Client: Which surface does this antibody Fv cover on small ribosomal subunit protein bS20 from Lysinibacillus sphaericus?

The target is: MPNIKSAIKRVKVNEKANIANSQAKSAMRTTVKKAENAVAENAENKQELLQAAFKSLDKAASKGLIHKNAAARKKSRLAKKA

The starting design is: VH: QVQLQESGPGLVKPSETLSLTCTVSGFFDIYKFYHWVRQAPGKGLEWLGVILGNVLIKYNTPFTSRLTISVDTSKNQFSLKLSSVTAADTAVYYCARSKRNAIAHWGQGTLVTVSS VL: EIVLTQSPDFQSVTPKEKVTITCRASQSVSKNLHWYQQKPDQSPKLLIKHASTLESGIPSRFSGSGSGTDFTLTINSLEAEDAATYYCQQGKGFPLTFGQGTKLEIK

Here is the predicted structure of the unmutated complex.
């Protein structure tokens, strides 16, 4: 049976990583949503928000939080509507 | 302190493809809007198109069938290809970068003459 | 496509006078209107962005005003080096478009 202290440490490390990944995904989704809304409304800041969304999608893909194909599809959808 | 410089042949034969490259000195930020603009001799400015990353590409309506804009991040470059050129495509070609569609960064311009 | 019409096409002016150039858009561009100066054999230079914001390094004698469809570039006390062609450009949406230009000469 593994050491109880080692098992508790692994649970805490996994929980911390899951929370960080969820927060990073949520931040990426928020950035993308802001760009979608700005494009739909033709907002004055839509270009800055598009730049941030593309950057955030690529960053999330490089960290493995989303698949590269999912990032590419979302960028393509944003680009088409812009 | 971005600097942009156009390069490519100054003479192109009719019906052929005009090909230009813009080299971006320093860090090439692919998350910026890069443009091509041209000016025929003695005429006004004409916007050709824009690229953001390798995905958002928009062309001015008269050029949608002839114009390709692309980026090569490994070379810090973006490029213009204009096919089936005529004398009407003789112009100074500028590459540029914008923020909120205000174009503060311009290359020096390169004259391309379409002649037999 | 948003068409921009500048007025006048050409103006010959005396130094130290006030110069006004107008730009009219075929539909509202809100404040997404920018002004450029271009001297012979040079690239355009951004003067005014977003209708009224002076670009860094541009002399304060240049100013811009307007919103919607009617815009004005003003040079309060013309200097000899201001002889150039001036363009307005809308950034509301793609395609970006330029006015036909206004050429200023010094008398």
């Amino acid at each position: 049976m593994p050491n109880i202290k080692s098992a508790i440490k692994r649970v805490k490390v996994n929980e911390k990583a899951n929370i960080a990944n969820s927060q990073a995904k949520s931040a990426m989704r928020t950035t993308v949503k802001k760009a979608e809304n700005a494009v739909a409304e033709n907002a004055e800041n839509k270009q800055e928000l598009l730049q941030a969304a593309f950057k955030s999608l690529d960053k999330a893909a490089s960290k493995g939080l989303i698949h590269k194909n999912a990032a590419a599809r979302k960028k393509s959808r944003l680009a088409k509507k812009a | 302190q971005v600097q942009l410089q156009e390069s490519g042949p100054g003479l192109v034969k009719p019906s052929e493809t005009l090909s230009l490259t813009c080299t971006v000195s320093g860090f090439f930020d692919i998350y910026k809007f890069y443009h091509w603009v041209r000016q025929a001799p003695g005429k006004g400015l004409e916007w050709l198109g824009v690229i953001l990353g390798n995905v958002l590409i928009k062309y001015n309506t008269p050029f949608t069938s002839r114009l390709t804009i692309s980026v090569d991040t490994s070379k810090n470059q973006f490029s213009l290809k204009l096919s089936s050129v005529t004398a009407a495509d003789t112009a100074v070609y500028y590459c540029a970068r914008s923020k909120r569609n205000a174009i503060a960064h311009w290359g020096q311009g390169t004259l391309v003459t379409v002649s037999s | 496509e948003i068409v921009l019409t500048q007025s006048p096409d050409f103006q010959s002016v005396t130094p130290k006078e006030k110069v006004t150039i107008t730009c009219r858009a075929s539909q509202s561009v809100s404040k997404n209107l920018h002004w450029y100066q271009q001297k012979p054999d040079q690239s355009p230079k951004l003067l005014i962005k977003h209708a009224s914001t002076l670009e860094s390094g541009i002399p304060s004698r240049f100013s811009g005003s307007g919103s919607g469809t009617d815009f004005t570039l003003t040079i309060n006390s013309l200097e000899a080096e201001d002889a150039a062609t001036y363009y307005c450009q809308q950034g509301k949406g793609f395609p970006l478009t330029f006015g036909q230009g206004t050429k200023l000469e010094i008398k």

Consultant: A mostly helical face, with a hydrophobic patch bordered by polar and charged residues. Target residues have no prefix, H: and L: mark the heavy and light chains, and numbering is sequential along each. H:L52, H:V55 and H:L56 cover the area around L50, F54 and A79. H:Y31 reaches D58, H:F33 lies against Q47 and Q51, and L:S30 hydrogen-bonds to E44. All structures and binding effects here are computed, not measured. Each step is compared with the template, the best design so far.

Client: What do H:R100K and L:K31R do?

Consultant: The pair is predicted to bind better and becomes the template. In CDR-H3, lysine gives up arginine's contact with E48. In CDR-L1, L:R31 makes a backbone hydrogen bond to E44, which lysine only grazes. H:N101 and L:N32 also gain bonds to E44, so the antibody may sit better against that target loop.

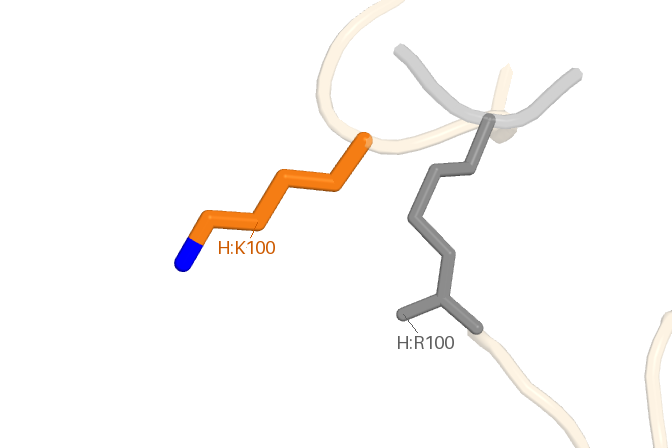
H:R100K, with the old binder overlaid on the new pose, the old side chain gray and the new orange; target residues, otherwise blue, are too distant to appear. Here and below, any dashes link polar atoms that lie close in one sampled model; the text follows the consensus of the predictions, so the two can differ.

Client: And H:L56I with L:F94Q?

Consultant: That variant is expected to be a far weaker binder. Leucine in CDR-H2 rests against F54 and A79, whereas isoleucine only brushes A79. Position L:94 in CDR-L3 stays marginal to Q47 and A82. Isoleucine's branching near the backbone may fit poorly, but either substitution could be responsible.

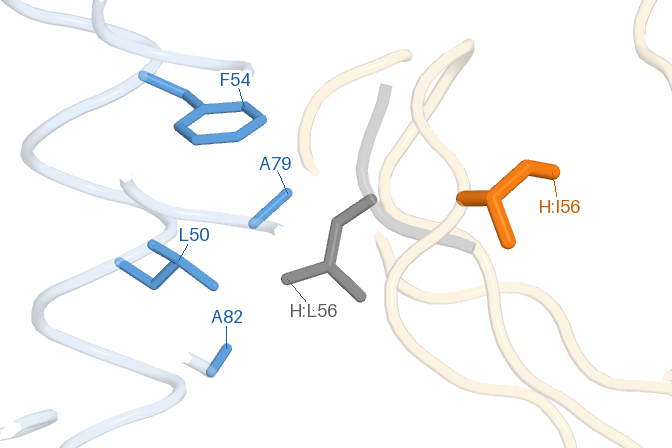
H:L56I with target residues L50, F54, A79 and A82.

Client: What about H:Y31H with L:S30G?

Consultant: It is predicted to bind worse. Histidine in CDR-H1 keeps tyrosine's contacts with F54, K55 and D58, and adds a backbone bond to Q51. Position L:30 skims E44 either way. These contacts don't explain the loss, though a smaller ring or a more flexible loop might.

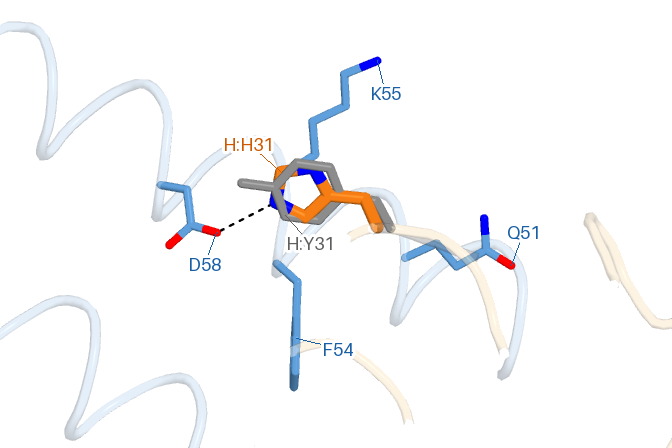
H:Y31H with target residues Q51, F54, K55 and D58.

Client: How does L:F94W fare alone?

Consultant: Predicted binding is about the same, so the template stays. Like phenylalanine, the larger ring only grazes Q47 and A82, now along with K46. This edge seems to have spare room.

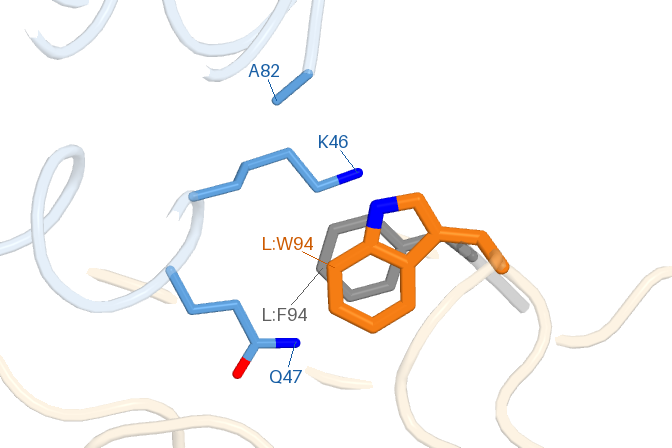
L:F94W beside target residues K46, Q47 and A82.

Client: And H:S98T alone?

Consultant: It is computed to be roughly neutral and isn't kept. With the added methyl group, this CDR-H3 residue's faint contact moves from Q47 to Q51. Nearby, H:N101 exchanges a hydrogen bond to the E44 backbone for one to E48, perhaps an even trade.

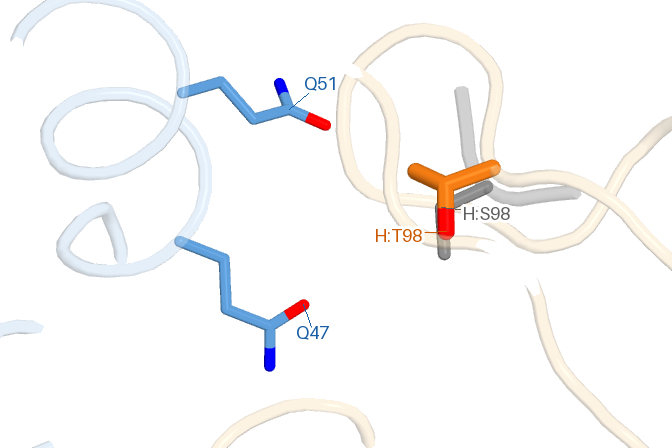
H:S98T beside target residues Q47 and Q51.

Client: What happens with H:L56E and L:K92W?

Consultant: Expected binding hardly changes, and neither is adopted. Glutamate leaves F54 and lies against A79 and K80, where the positive charge may compensate. In CDR-L3, tryptophan stays against N42 as lysine does, hydrogen-bonding through its own backbone. Leucine at H:56 thus appears replaceable, at least in this pairing.

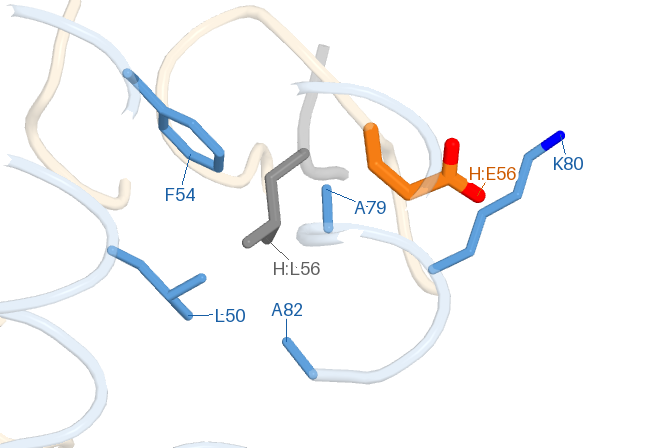
H:L56E among target residues L50, F54, A79, K80 and A82.

Client: And L:K92T?

Consultant: Predicted binding is level with the template, which stands. Threonine loses lysine's hold on N42 but makes a backbone hydrogen bond to K46, while L:R31 gains a salt bridge to E44. The light chain seems to have alternative ways of meeting this region.

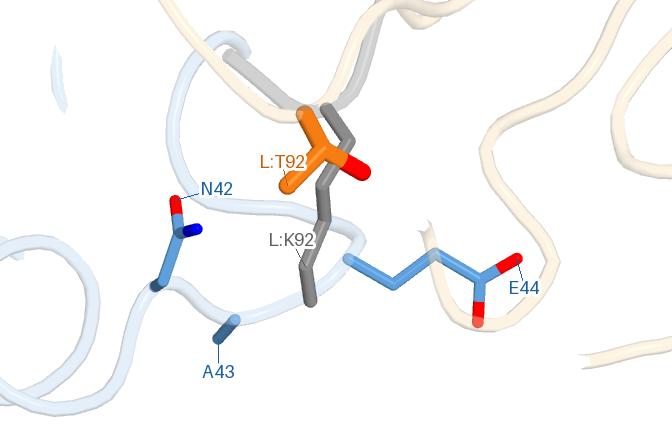
L:K92T near target residues N42, A43 and E44.

Client: Suppose H:Y31H comes with H:K58W?

Consultant: That makes a far poorer predicted binder. Histidine keeps K55 and D58 but loses F54. Lysine in CDR-H2 hydrogen-bonds to the backbone of A79 and A82, whereas tryptophan lies against Q47 and L50, and the pose shifts. An amine suits exposed carbonyls at a helix end, so losing it plausibly adds to the damage.

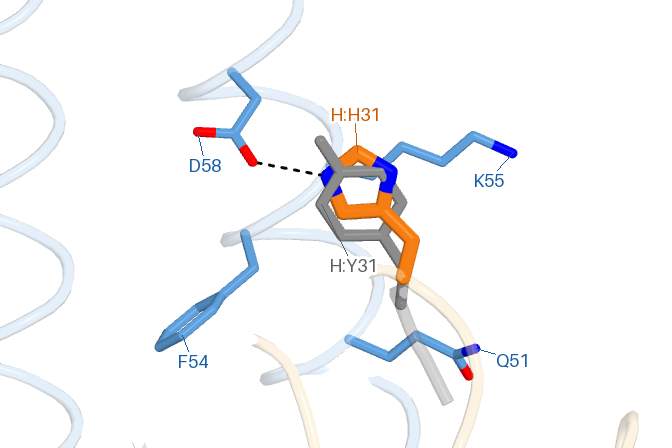
H:Y31H shown with target residues Q51, F54, K55 and D58.

Client: What about H:Y31E with L:G91Y?

Consultant: This step is computed to be strongly unfavorable. In the template, H:Y31 meets F54, K55 and D58, and the L:G91 backbone in CDR-L3 bonds to Q47. The variant cannot be placed reliably, so its contacts are unknown. Repulsion between glutamate and D58, or crowding by the new tyrosine, are possible causes.

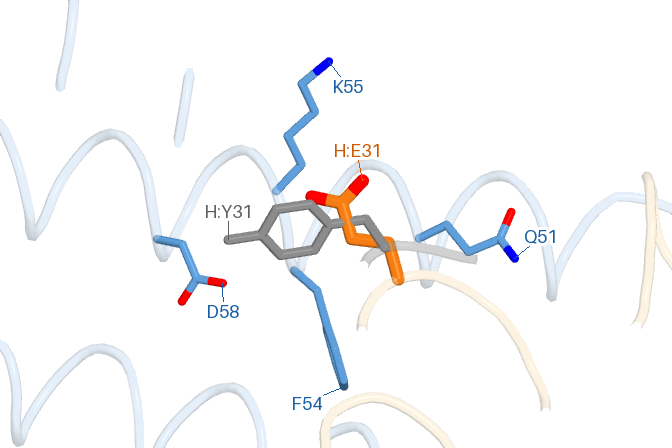
H:Y31E with target residues Q51, F54, K55 and D58.

Client: And H:K32H with H:K58F?

Consultant: A weaker binder is expected. Position H:32 in CDR-H1 only brushes Q51, before and after. Phenylalanine cannot reproduce lysine's hydrogen bonds to A79 and A82 and finds no lasting contact. That again suggests an aromatic ring is unsuited to H:58, although neither step isolates it.

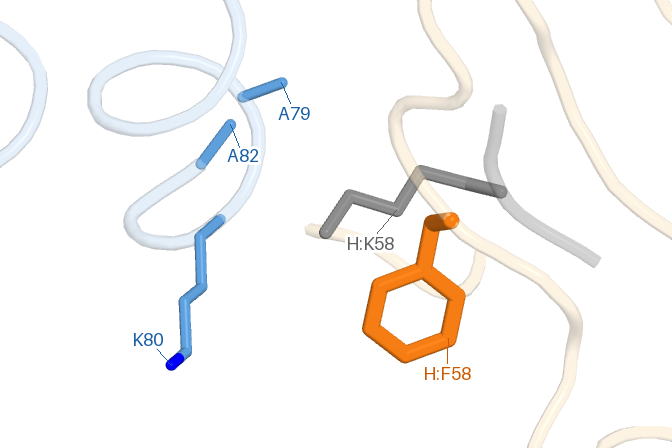
H:K58F near target residues A79, K80 and A82.

Client: How about H:K32Y with L:K92Y?

Consultant: Together they are predicted to bind worse. H:Y32 remains marginal to Q51, while L:Y92 rests against N42 without lysine's hydrogen bond. Other replacements at L:92 are tolerated, so that lost bond is a doubtful explanation. Removing H:K32 might matter indirectly.

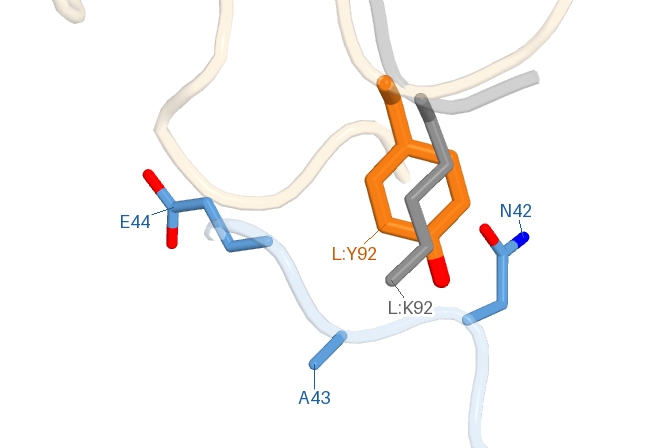
L:K92Y near target residues N42, A43 and E44.

Client: What do H:F33Q and L:R31Y give?

Consultant: A much poorer predicted binder, with no dependable pose. The template's H:F33, in CDR-H1, lies across Q47, L50 and Q51, and the L:R31 backbone bonds to E44. Swapping a central ring for a polar amide probably sacrifices useful packing, but the light-chain substitution may contribute.

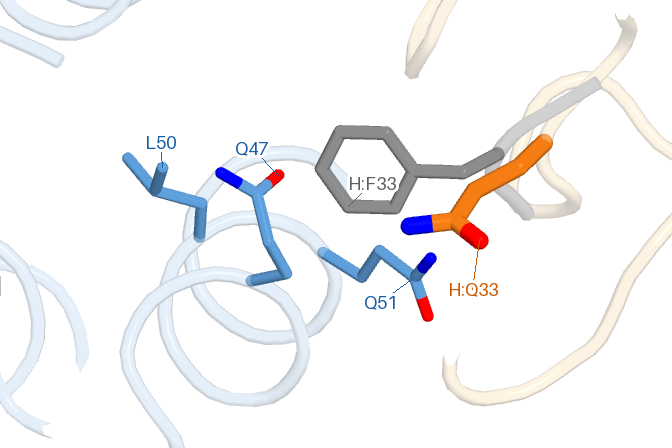
H:F33Q with target residues Q47, L50 and Q51.

Client: What if H:S98T and L:F94W are combined?

Consultant: The combination is predicted to bind slightly better and becomes the template. Faint contacts turn into hydrogen bonds, from H:T98 to Q47 and from L:W94 to the A82 backbone. Tryptophan has a ring NH to donate, which phenylalanine lacks. Since each substitution is neutral alone, the small gain appears to need both.

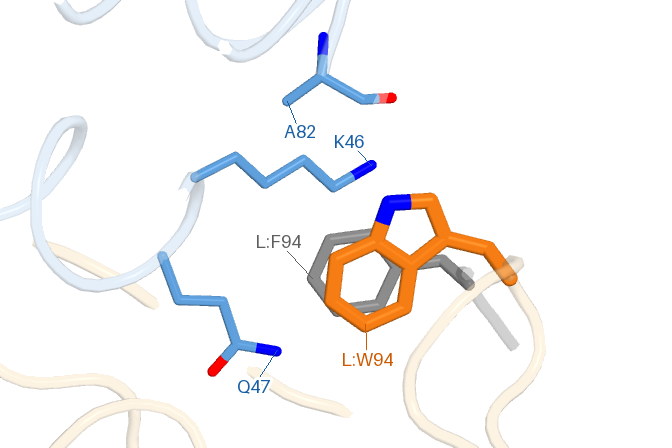
L:F94W shown with target residues K46, Q47 and A82.

Client: And L:N32K with L:K92L?

Consultant: No real change is predicted, so neither carries forward. In CDR-L1, lysine turns a glancing contact with E44 into packing and a bond to its backbone, and forms a salt bridge with E48. Leucine, however, loses the hydrogen bonds to N42. The effects may cancel.

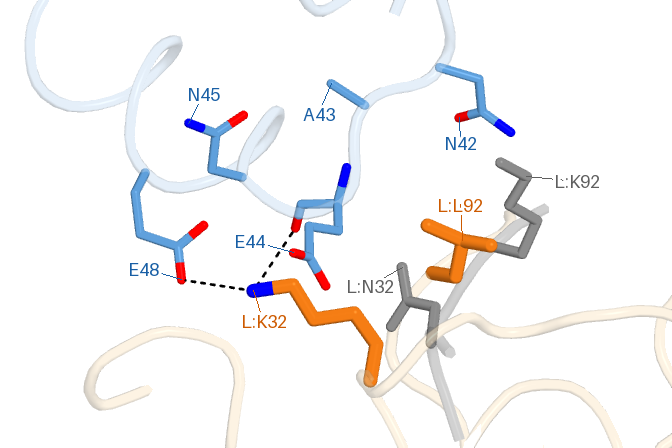
L:K92L and L:N32K with target residues N42, A43, E44, N45 and E48.

Client: What does L:G91D do?

Consultant: It is computed to be slightly favorable and joins the template. Glycine has no stable target contact at this stage, and aspartate only grazes Q47. Meanwhile, H:T98 switches its hydrogen bond from Q47 to Q51, the H:K100 backbone bonds to Q51, and L:S30 settles against E44. The benefit is probably indirect, through the seating of neighboring loops.

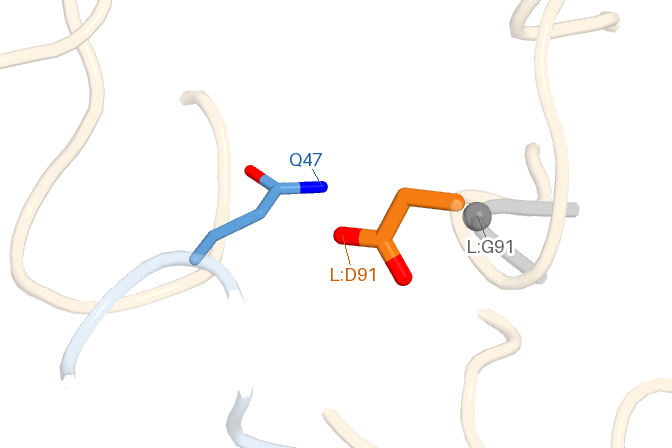
L:G91D beside target residue Q47.

Client: And going back with L:R31K?

Consultant: It is expected to bind about equally well, so arginine stays. Both residues bond to E44 through their backbone, which needs no particular side chain. This hints that H:R100K matters more in the first step, although the surrounding sequence now differs.

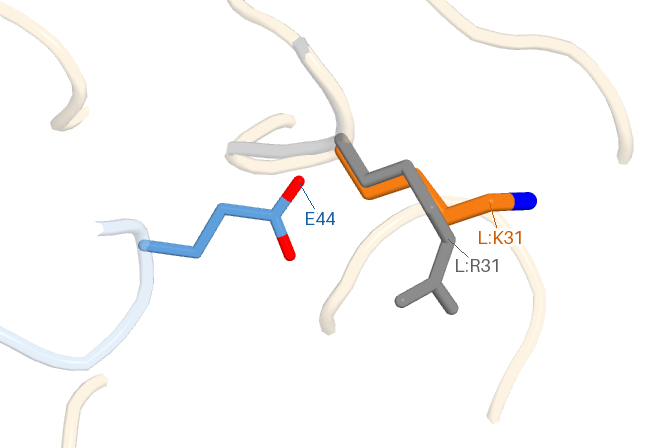
L:R31K beside target residue E44.

Client: Which design ranks best overall?

Consultant: The one carrying H:S98T, H:R100K, L:K31R, L:G91D and L:F94W. It is predicted to bind far better than the start, with a confidently modelled interface.

Its sequence is: VH: QVQLQESGPGLVKPSETLSLTCTVSGFFDIYKFYHWVRQAPGKGLEWLGVILGNVLIKYNTPFTSRLTISVDTSKNQFSLKLSSVTAADTAVYYCARTKKNAIAHWGQGTLVTVSS VL: EIVLTQSPDFQSVTPKEKVTITCRASQSVSRNLHWYQQKPDQSPKLLIKHASTLESGIPSRFSGSGSGTDFTLTINSLEAEDAATYYCQQDKGWPLTFGQGTKLEIK

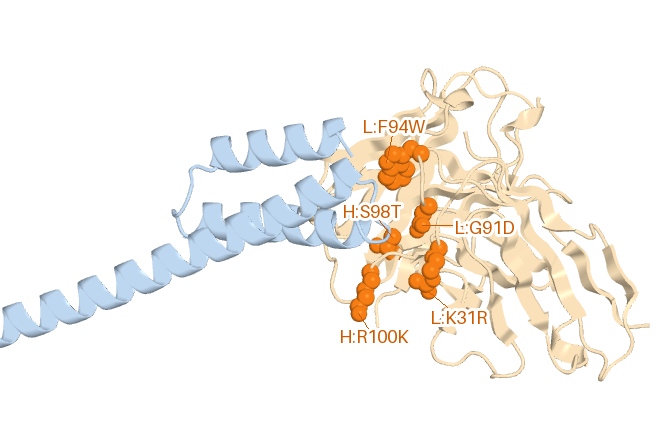
The whole complex, with the target pale blue, the binder pale orange and side chains that differ from the start as orange spheres.

Client: So what does this target want from a binder?

Consultant: The predictions favor an aromatic and aliphatic center: tyrosine at H:31 spanning F54 to D58, phenylalanine at H:33 over Q47, L50 and Q51, and H:L52, H:V55 and H:L56 around the hydrophobic patch, though glutamate can be tolerated at H:56.

Around that center they favor hydrogen-bonding groups: H:K58 at the target's C-terminus, H:T98 and the H:K100 backbone at Q51, H:N101 at E48, and CDR-L1 along E44. Pairing L:W94 with H:T98 and adding L:D91 bring small predicted gains, while L:92 accepts varied side chains.

They argue against replacing H:Y31 or H:F33 with smaller polar residues, putting aromatics at H:58 or H:32, placing tyrosine at L:91, and combining H:L56I with L:F94Q. Those warnings all come from paired substitutions, so the blame on any single position remains an inference.